The target was acetolactate synthase from Alphaproteobacteria, possibly a single domain of it: MHTLAFRSPDPLDHVCRALDAIRKMGFHLASLRVDSETDGGFRVSIAIDVHELLTVGTLRERVSSCIGVYDLTCDIECEALRS

The starting antibody Fv, numbered sequentially along its heavy (H:) and light (L:) chains, was: VH: QVQLPESGPRLVKPSETLSLTCSVSGESISSSTASWTWIRQHPGKGLEWIGNIFSDGSTNYSPSLKTRLTISIDTSKNQFYLRLNSATAADTAVYYCARLQTDFDESGDLILEMDVWGQGTTVTVSS VL: DIVMTQSPLSLPVTPGEPASISCRSSQSLLFIDGVYLLDWYLQKPGQSPQLLIYLASNRASGVPDRFSGSGSGTYFTLKISRVEAEDVGVYYCMQLLRVPVTFGQGTKVEIK

Structure prediction before any mutation:
Amino acid sequence: MHTLAFRSPDPLDHVCRALDAIRKMGFHLASLRVDSETDGGFRVSIAIDVHELLTVGTLRERVSSCIGVYDLTCDIECEALRS
Amino acid sequence: QVQLPESGPRLVKPSETLSLTCSVSGESISSSTASWTWIRQHPGKGLEWIGNIFSDGSTNYSPSLKTRLTISIDTSKNQFYLRLNSATAADTAVYYCARLQTDFDESGDLILEMDVWGQGTTVTVSS
Amino acid sequence: DIVMTQSPLSLPVTPGEPASISCRSSQSLLFIDGVYLLDWYLQKPGQSPQLLIYLASNRASGVPDRFSGSGSGTYFTLKISRVEAEDVGVYYCMQLLRVPVTFGQGTKVEIK
Repeated sequence: MHTLAFRSPDPLDHVCRALDAIRKMGFHLASLRVDSETDGGFRVSIAIDVHELLTVGTLRERVSSCIGVYDLTCDIECEALRS
Repeated sequence: QVQLPESGPRLVKPSETLSLTCSVSGESISSSTASWTWIRQHPGKGLEWIGNIFSDGSTNYSPSLKTRLTISIDTSKNQFYLRLNSATAADTAVYYCARLQTDFDESGDLILEMDVWGQGTTVTVSS
Repeated sequence: DIVMTQSPLSLPVTPGEPASISCRSSQSLLFIDGVYLLDWYLQKPGQSPQLLIYLASNRASGVPDRFSGSGSGTYFTLKISRVEAEDVGVYYCMQLLRVPVTFGQGTKVEIK
């Protein structure tokens, strides 16, 4: 499972674009979270299960190209190490 | 222009390790939209997928080869590698490397393709 | 494993005539939104495979208009509207839906 996280001042459009890319890549959405922050921005966190032959980097590049997206991270969740 | 020359010994003795190198030129092997693939072709036969590797080192292996197979990557040399232990005559083939590209076209639709292939290198496993 | 079966295995043609190659998968190659994870490759004599069609119906860059791909589910077709001498070689379909990636046996196209 991978987690894509980023910040945005205008999350509605950016979340929709991220979800569209996730859907077109056939990735499975595990969770979506959008939290407001004290500086007026928003933090978006999306957990996905990926197709074994597709690069997650393609999704990361798609989201990073959205104007106003910042602090983008894409972490691999290790199931064995989380407990 | 991206090129993927394969290199390594042409002759491997039975029970020894078959080792090949794919040298990537014209692009970084750390490309976030690519993964790197080994494919082989037995004499007079069709194509057989061996496995692939992503820039983070994660791999997919053919189940029939998995117990003998290691694919590895060296981003500092811009190369990825095939190791196949305990070689037999059945491993005699032409070996290709290929780039598997995941992208979006200008309409935002998925592209998934092996668009660049190496020239191939012949490996013979014989005493 | 997804088994890919091509027909015919050998296809002698006369230049200027159409050619058609079929590829059948043992299970549906449907991914999402009507997208099928099936590519077509041509291996010309003495050369590496080269991409012709990606995702069932999309011509790769530089591939002539005489090549077209179609199909859905478990049945896919590559067509050449007018075969040229440079089109000889072995054609392969390949599925990318599941590991292991698998190819058809190949269809050898040759001029009569």

All structures, and all verdicts on whether binding rose, fell or held steady, were computed rather than measured.

Trial 1, H:F54P/H:F104Y, weakened the modelled interaction relative to the starting design, the first reference. In CDR-H2, H:Phe54 had rested on Leu53 and Thr55 (unprefixed residues are the target's), whereas proline only grazed Thr55. In CDR-H3, H:Phe104 had lain against the helical residues Ala21, Met25, Thr58 and Arg62. Tyrosine hydrogen-bonded to the Met25 backbone but left Ala21 and Arg62. Lost packing at either site may have outweighed the new polar contacts.

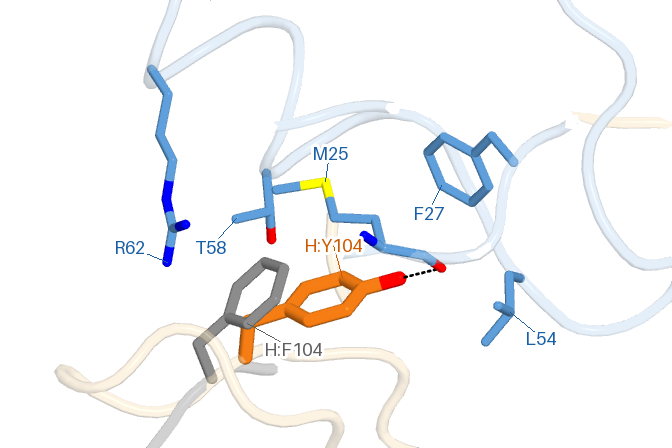
H:F104Y near Met25, Thr58 and Arg62, with the old binder laid onto the new pose, the old side chain gray, the new orange and target residues blue. The close-ups each come from a single predicted structure, whose polar contacts are dashed; the text counts only contacts that most of the models share.

Trial 2 introduced H:D103Y/L:L97F/L:V99I, and the modelled interaction became much weaker. Position H:103 stayed peripheral, and L:Phe97 kept its backbone hydrogen bond to His51. Its CDR-L3 neighbour L:Ile99 still packed against Glu52 and Leu53 but lost valine's backbone bond to Glu52. The extra bulk may have unsettled this loop, though the contacts hardly explain so large a drop.

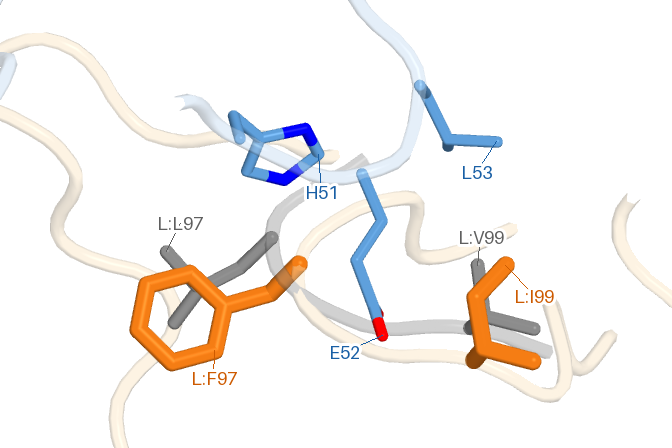
L:V99I and L:L97F beside His51, Glu52 and Leu53.

With H:S35Y/H:N60Q in trial 3, predicted binding was weaker. Tyrosine reached from CDR-H1 to pack against Leu54 and Thr55 and hydrogen-bond to Thr55 and Thr58, where serine had made little contact. However, H:Gln60 traded asparagine's bond to the Glu52 backbone for packing on Leu53, and H:Ser32, H:Thr33 and H:Phe54 each lost packing. New contacts can come at the expense of existing ones.

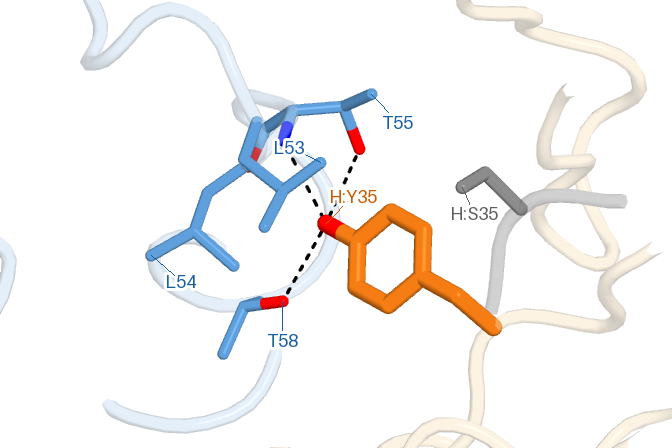
H:S35Y with Leu54, Thr55 and Thr58.

The modelled interaction also weakened in trial 4, H:S32I/L:L96F. In CDR-H1, H:Ser32 had hydrogen-bonded to Glu61. Isoleucine kept the packing there and gained a backbone bond to Thr55, but had no hydroxyl to offer the carboxylate. L:Phe96 lost leucine's packing on Leu53, and two CDR-H3 residues came away from Leu54.

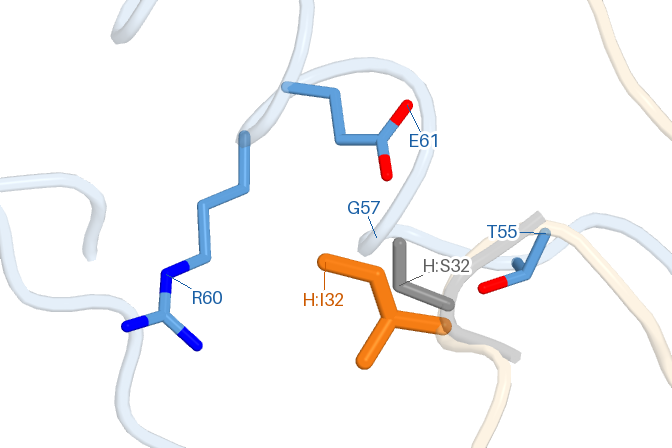
H:S32I among Thr55, Gly57 and Glu61.

Trial 5 combined H:F104P/L:L37I and greatly weakened the modelled interaction. The complex could not be placed reliably, so the new contacts were unknown. Since L:Leu37 had only brushed His51, the likelier cause was replacing the broad H:Phe104 ring with a small, backbone-constraining proline.

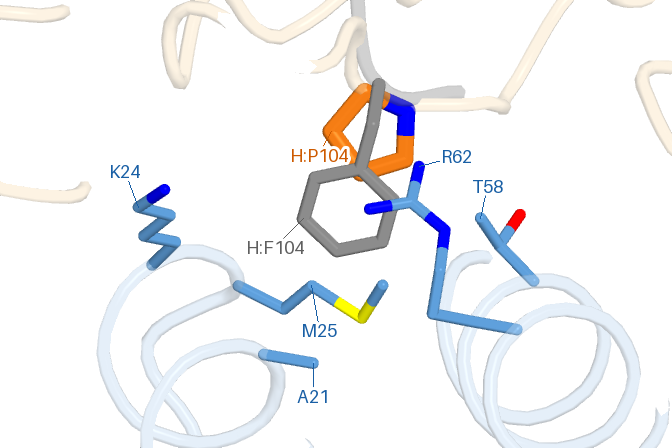
H:F104P with Ala21, Met25, Thr58 and Arg62.

Trial 6, H:T102E/L:A56R/L:V101L, left the modelled interaction essentially unchanged, and the reference stood. In CDR-H3, glutamate preserved threonine's packing on Leu54 and Thr58 and still hydrogen-bonded to Thr58 and the Thr55 backbone. L:Leu101 took over valine's contact with Leu53, while position L:56 had no lasting contact in either form.

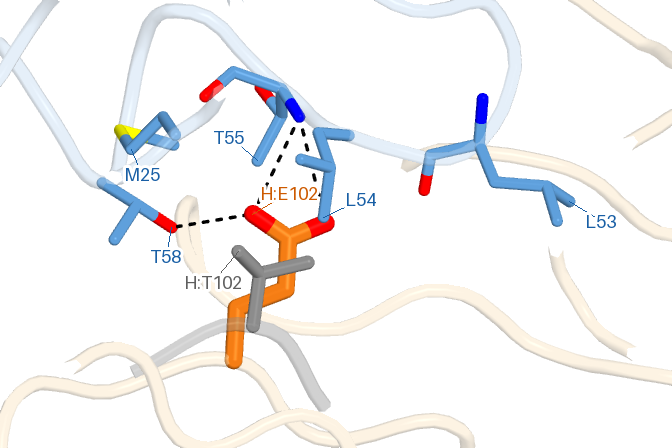
H:T102E beside Leu54, Thr55 and Thr58.

H:D56S/H:N60Y/H:E113M made the modelled interaction far weaker in trial 7. Positions H:56 and H:113 had little or no contact before or after. H:Tyr60 leaned on Glu52 but lost the hydrogen bond to its backbone, and L:Val101 left Leu53. Together with trial 3, this suggested that asparagine's short amide suited the site better than longer side chains.

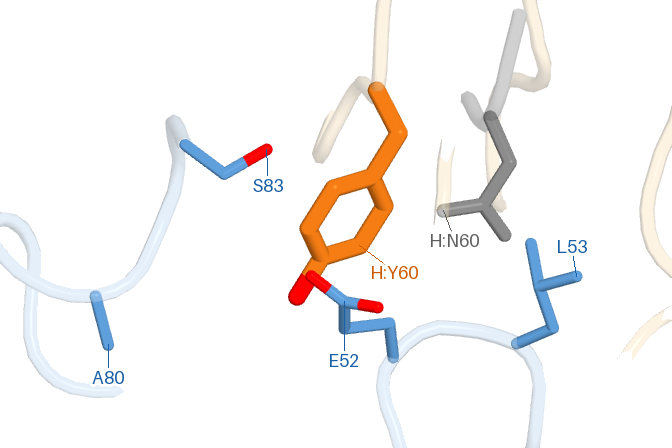
H:N60Y near Glu52 and Leu53.

In trial 8, H:G108D/L:I32V/L:V99T strengthened the modelled interaction and was carried forward as the reference. H:Asp108 in CDR-H3 retained glycine's backbone bond to Lys24 and added a salt bridge to Arg62. L:Thr99, similar in shape to valine, kept the old contacts and added a hydrogen bond to Glu52. In CDR-L1, L:Val32 stayed on Lys24 but left Gly26. Either new polar interaction could have helped, apparently at little cost in packing.

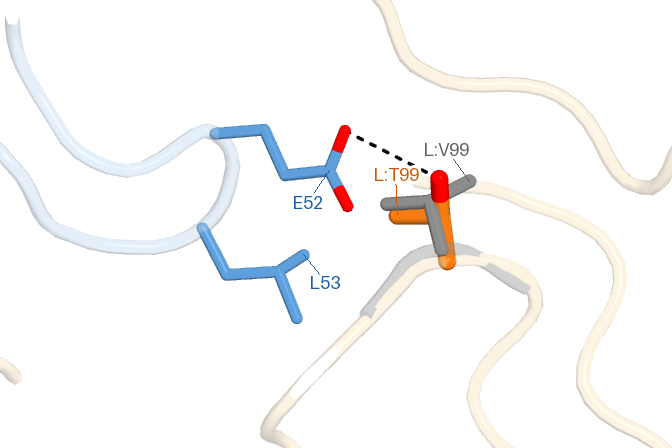
L:V99T next to Glu52 and Leu53.

Trial 9 tested H:L112I/L:F31K/L:R98H, and predicted binding weakened. L:Phe31 in CDR-L1 had covered Met25, Gly26, His51 and Leu54. Lysine hydrogen-bonded to the Gly26 backbone but gave up Met25 and Leu54, perhaps because a charged side chain suited this nonpolar patch poorly. H:Ile112 still touched Leu54, and position L:98 remained marginal.

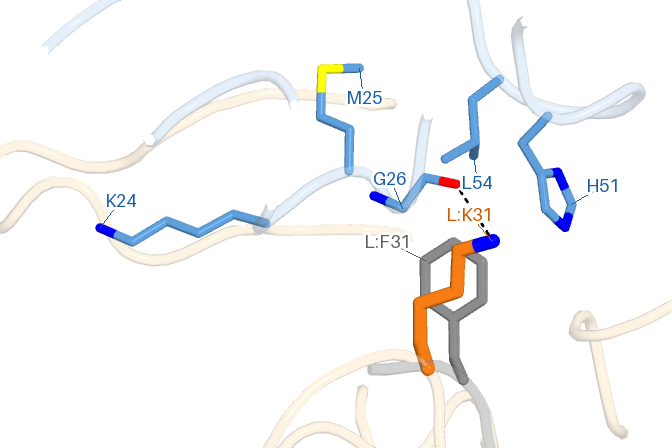
L:F31K with Met25, Gly26, His51 and Leu54.

A weaker modelled interaction followed H:A34N/H:T102S/H:D108A in trial 10. H:Ser102 hydrogen-bonded to Thr58 but lost the packing on Leu54 and Thr58 that both threonine and glutamate had supplied, suggesting it was too small. H:Ala108 could not form the Arg62 salt bridge, and H:Asn34 lost alanine's faint contact with Thr55.

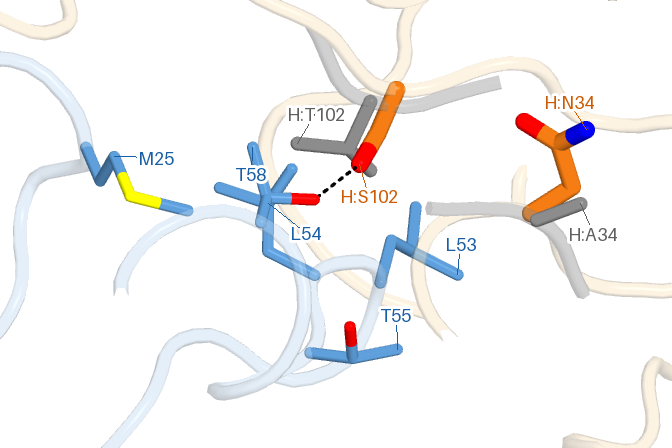
H:T102S and H:A34N near Leu54, Thr55 and Thr58.

Trial 11, L:F31Y/L:D33Y/L:L96R, sharply weakened the modelled interaction. Replacing L:Asp33 in CDR-L1 removed its salt bridge to Arg23, and the tyrosine found no stable partner. L:Tyr31 gained a bond to the Met25 backbone but left Leu54. Both L:Arg96 and H:Leu100 lacked the earlier packing on Leu53, so electrostatic and hydrophobic losses probably added up.

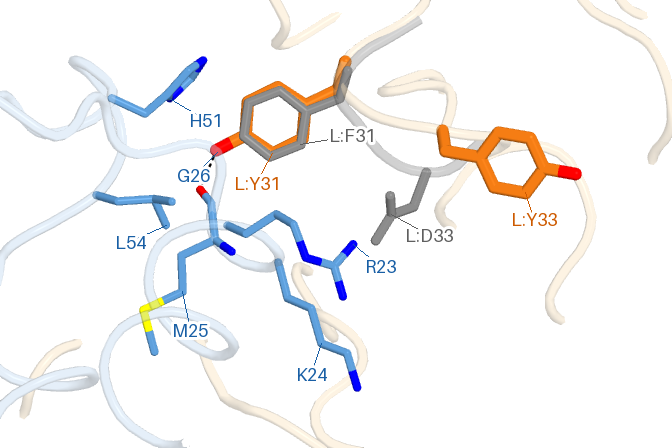
L:F31Y and L:D33Y near Arg23, Met25, Gly26 and His51.

The modelled interaction was much weaker with H:F104I/H:D108Q/H:L112R in trial 12. H:Ile104 reached only Met25 and Arg62, abandoning Ala21, Lys24 and Thr58. Neutral H:Gln108 exchanged the Arg62 salt bridge for a hydrogen bond to Asp20. H:Arg112 bonded to the Leu53 backbone but brought a charge against Leu54. Any of these CDR-H3 substitutions could have contributed.

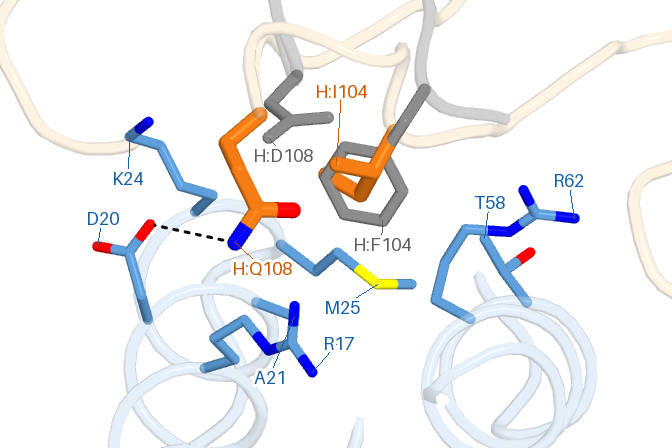
H:F104I and H:D108Q with Asp20, Ala21, Lys24, Met25 and Arg62.

Trial 13, H:L112V/L:F31L, gave a stronger modelled interaction and became the reference. H:Val112 kept the contact with Leu54, while L:Leu31 held Met25 and Gly26 but released His51 and Leu54. H:Leu110 moved from Leu54 to Met25, and H:Thr102 lost its bond to the Thr55 backbone. Smaller nonpolar side chains may have fitted more comfortably, but the contacts did not explain the gain.

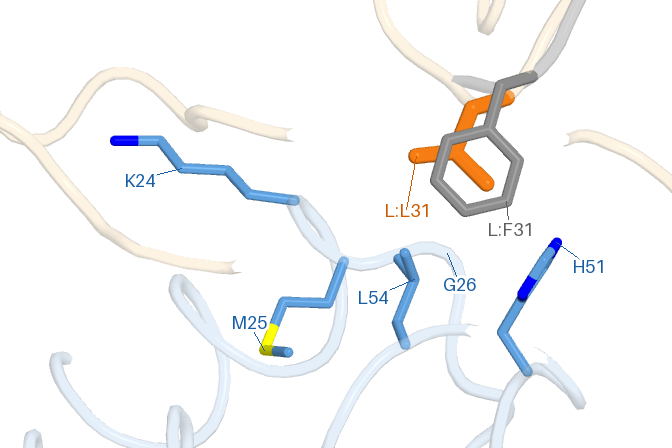
L:F31L beside Met25, Gly26, His51 and Leu54.

After H:E106D/L:L97Q/L:R98K in trial 14, predicted binding was about the same, and the reference was kept. L:Gln97 bonded to His51 through its backbone, as leucine and phenylalanine had, and L:Leu96 added a similar bond. The conservative substitutions at H:106 and L:98 involved side chains with little or no target contact, which probably explained their tolerance.

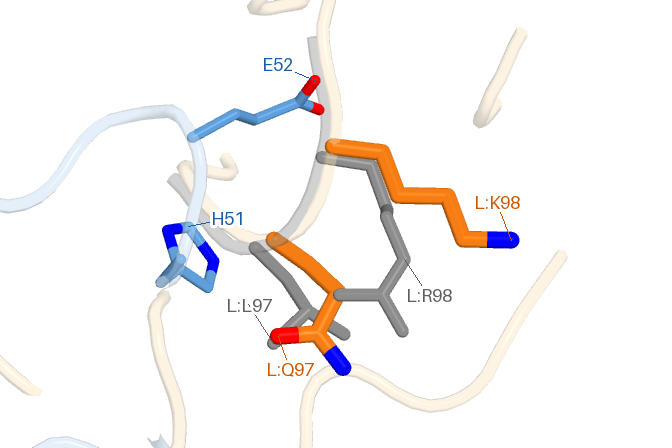
L:L97Q and L:R98K near His51 and Glu52.

Trial 15, H:D103S/H:D105Q/L:L96Y, made no appreciable difference to the modelled interaction and was not adopted. Both aspartates had sat at the edge of the interface. L:Tyr96 lost leucine's packing on Leu53, which suggested that this contact was dispensable and that losing it did not alone explain trials 4 and 11.

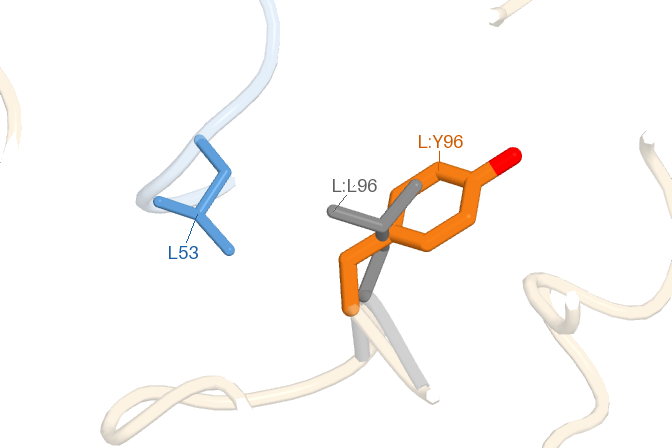
L:L96Y near Leu53.

With H:L100R/H:D105W, trial 16 weakened the modelled interaction greatly. In CDR-H3, H:Arg100 replaced hydrophobic packing on Leu53 with a bond to the Leu54 backbone. Where aspartate had merely brushed Arg62, H:Trp105 spread across Arg17, Ala18, Ala21, Arg62, Val63 and Cys66. The binder shifted, however, and H:Ser32 lost its bond to Glu61. The large new patch apparently could not make up for disturbing the original fit.

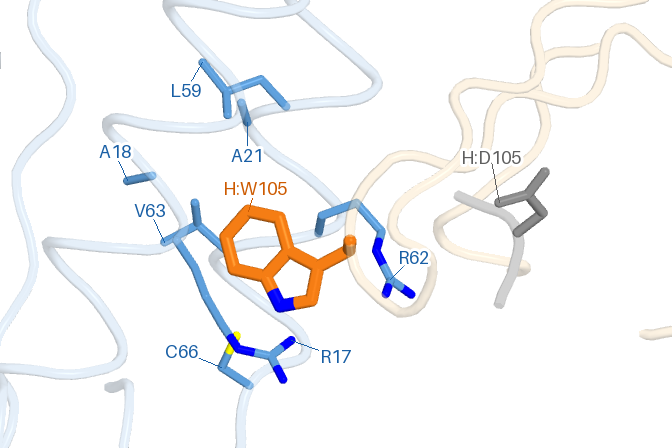
H:D105W among Arg17, Ala18, Ala21, Arg62, Val63 and Cys66, with the old binder laid onto the new pose.

In trial 17, H:V112Q/L:V32K/L:T99V left the modelled interaction far weaker. H:Gln112, like arginine earlier, bonded to the Leu53 backbone while placing a polar group by Leu54. L:Lys32 shifted its packing from Arg23 to Gly26 and stayed against Lys24, where like charges may have repelled. Restoring L:Val99 removed the side-chain bond to Glu52 and, here, the packing on Leu53.

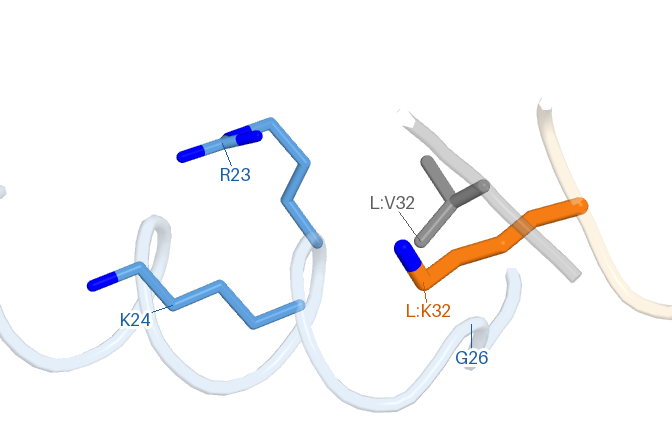
L:V32K beside Arg23, Lys24 and Gly26.

The best design was therefore that of trial 13, carrying H:G108D/H:L112V/L:F31L/L:I32V/L:V99T. Its interface was confidently modelled, and its predicted binding was far stronger than at the start.

Its sequence was: VH: QVQLPESGPRLVKPSETLSLTCSVSGESISSSTASWTWIRQHPGKGLEWIGNIFSDGSTNYSPSLKTRLTISIDTSKNQFYLRLNSATAADTAVYYCARLQTDFDESDDLIVEMDVWGQGTTVTVSS VL: DIVMTQSPLSLPVTPGEPASISCRSSQSLLLVDGVYLLDWYLQKPGQSPQLLIYLASNRASGVPDRFSGSGSGTYFTLKISRVEAEDVGVYYCMQLLRTPVTFGQGTKVEIK

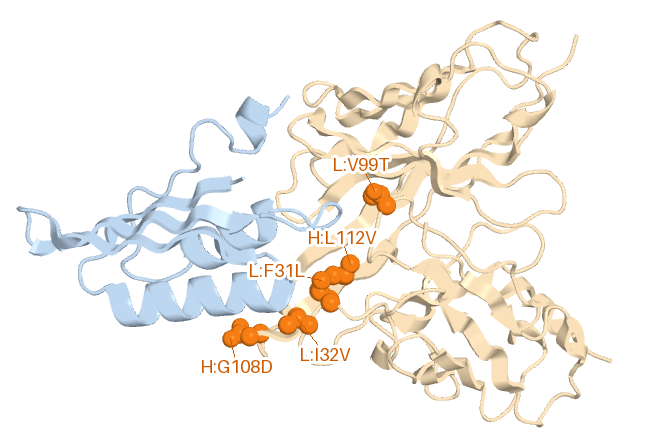
The final complex, with the target pale blue, the binder pale orange and side chains that differ from the start as orange spheres.

Overall, the predictions favored a nonpolar centre surrounded by matched polar partners, although substitutions always came in groups and individual roles remained inferences. The centre called for phenylalanine at H:104 against Ala21, Met25, Thr58 and Arg62, and for H:Phe54, H:Leu100 and L:Val101 around Leu53. Compact hydrophobic residues suited H:112 on Leu54 and L:31 on Met25, while H:102 seemed to need a polar side chain large enough to pack on Leu54 and Thr58.

Around that centre, the predictions favored aspartates at H:108 and L:33 for Arg62 and Arg23, hydroxyls at H:32 and L:99 for Glu61 and Glu52, and asparagine at H:60 for the Glu52 backbone. They argued against prolines in place of the contacting phenylalanines, charged or polar groups at H:100, H:112 and L:31, lysine beside Lys24, and bulky additions that gained contacts while displacing established ones.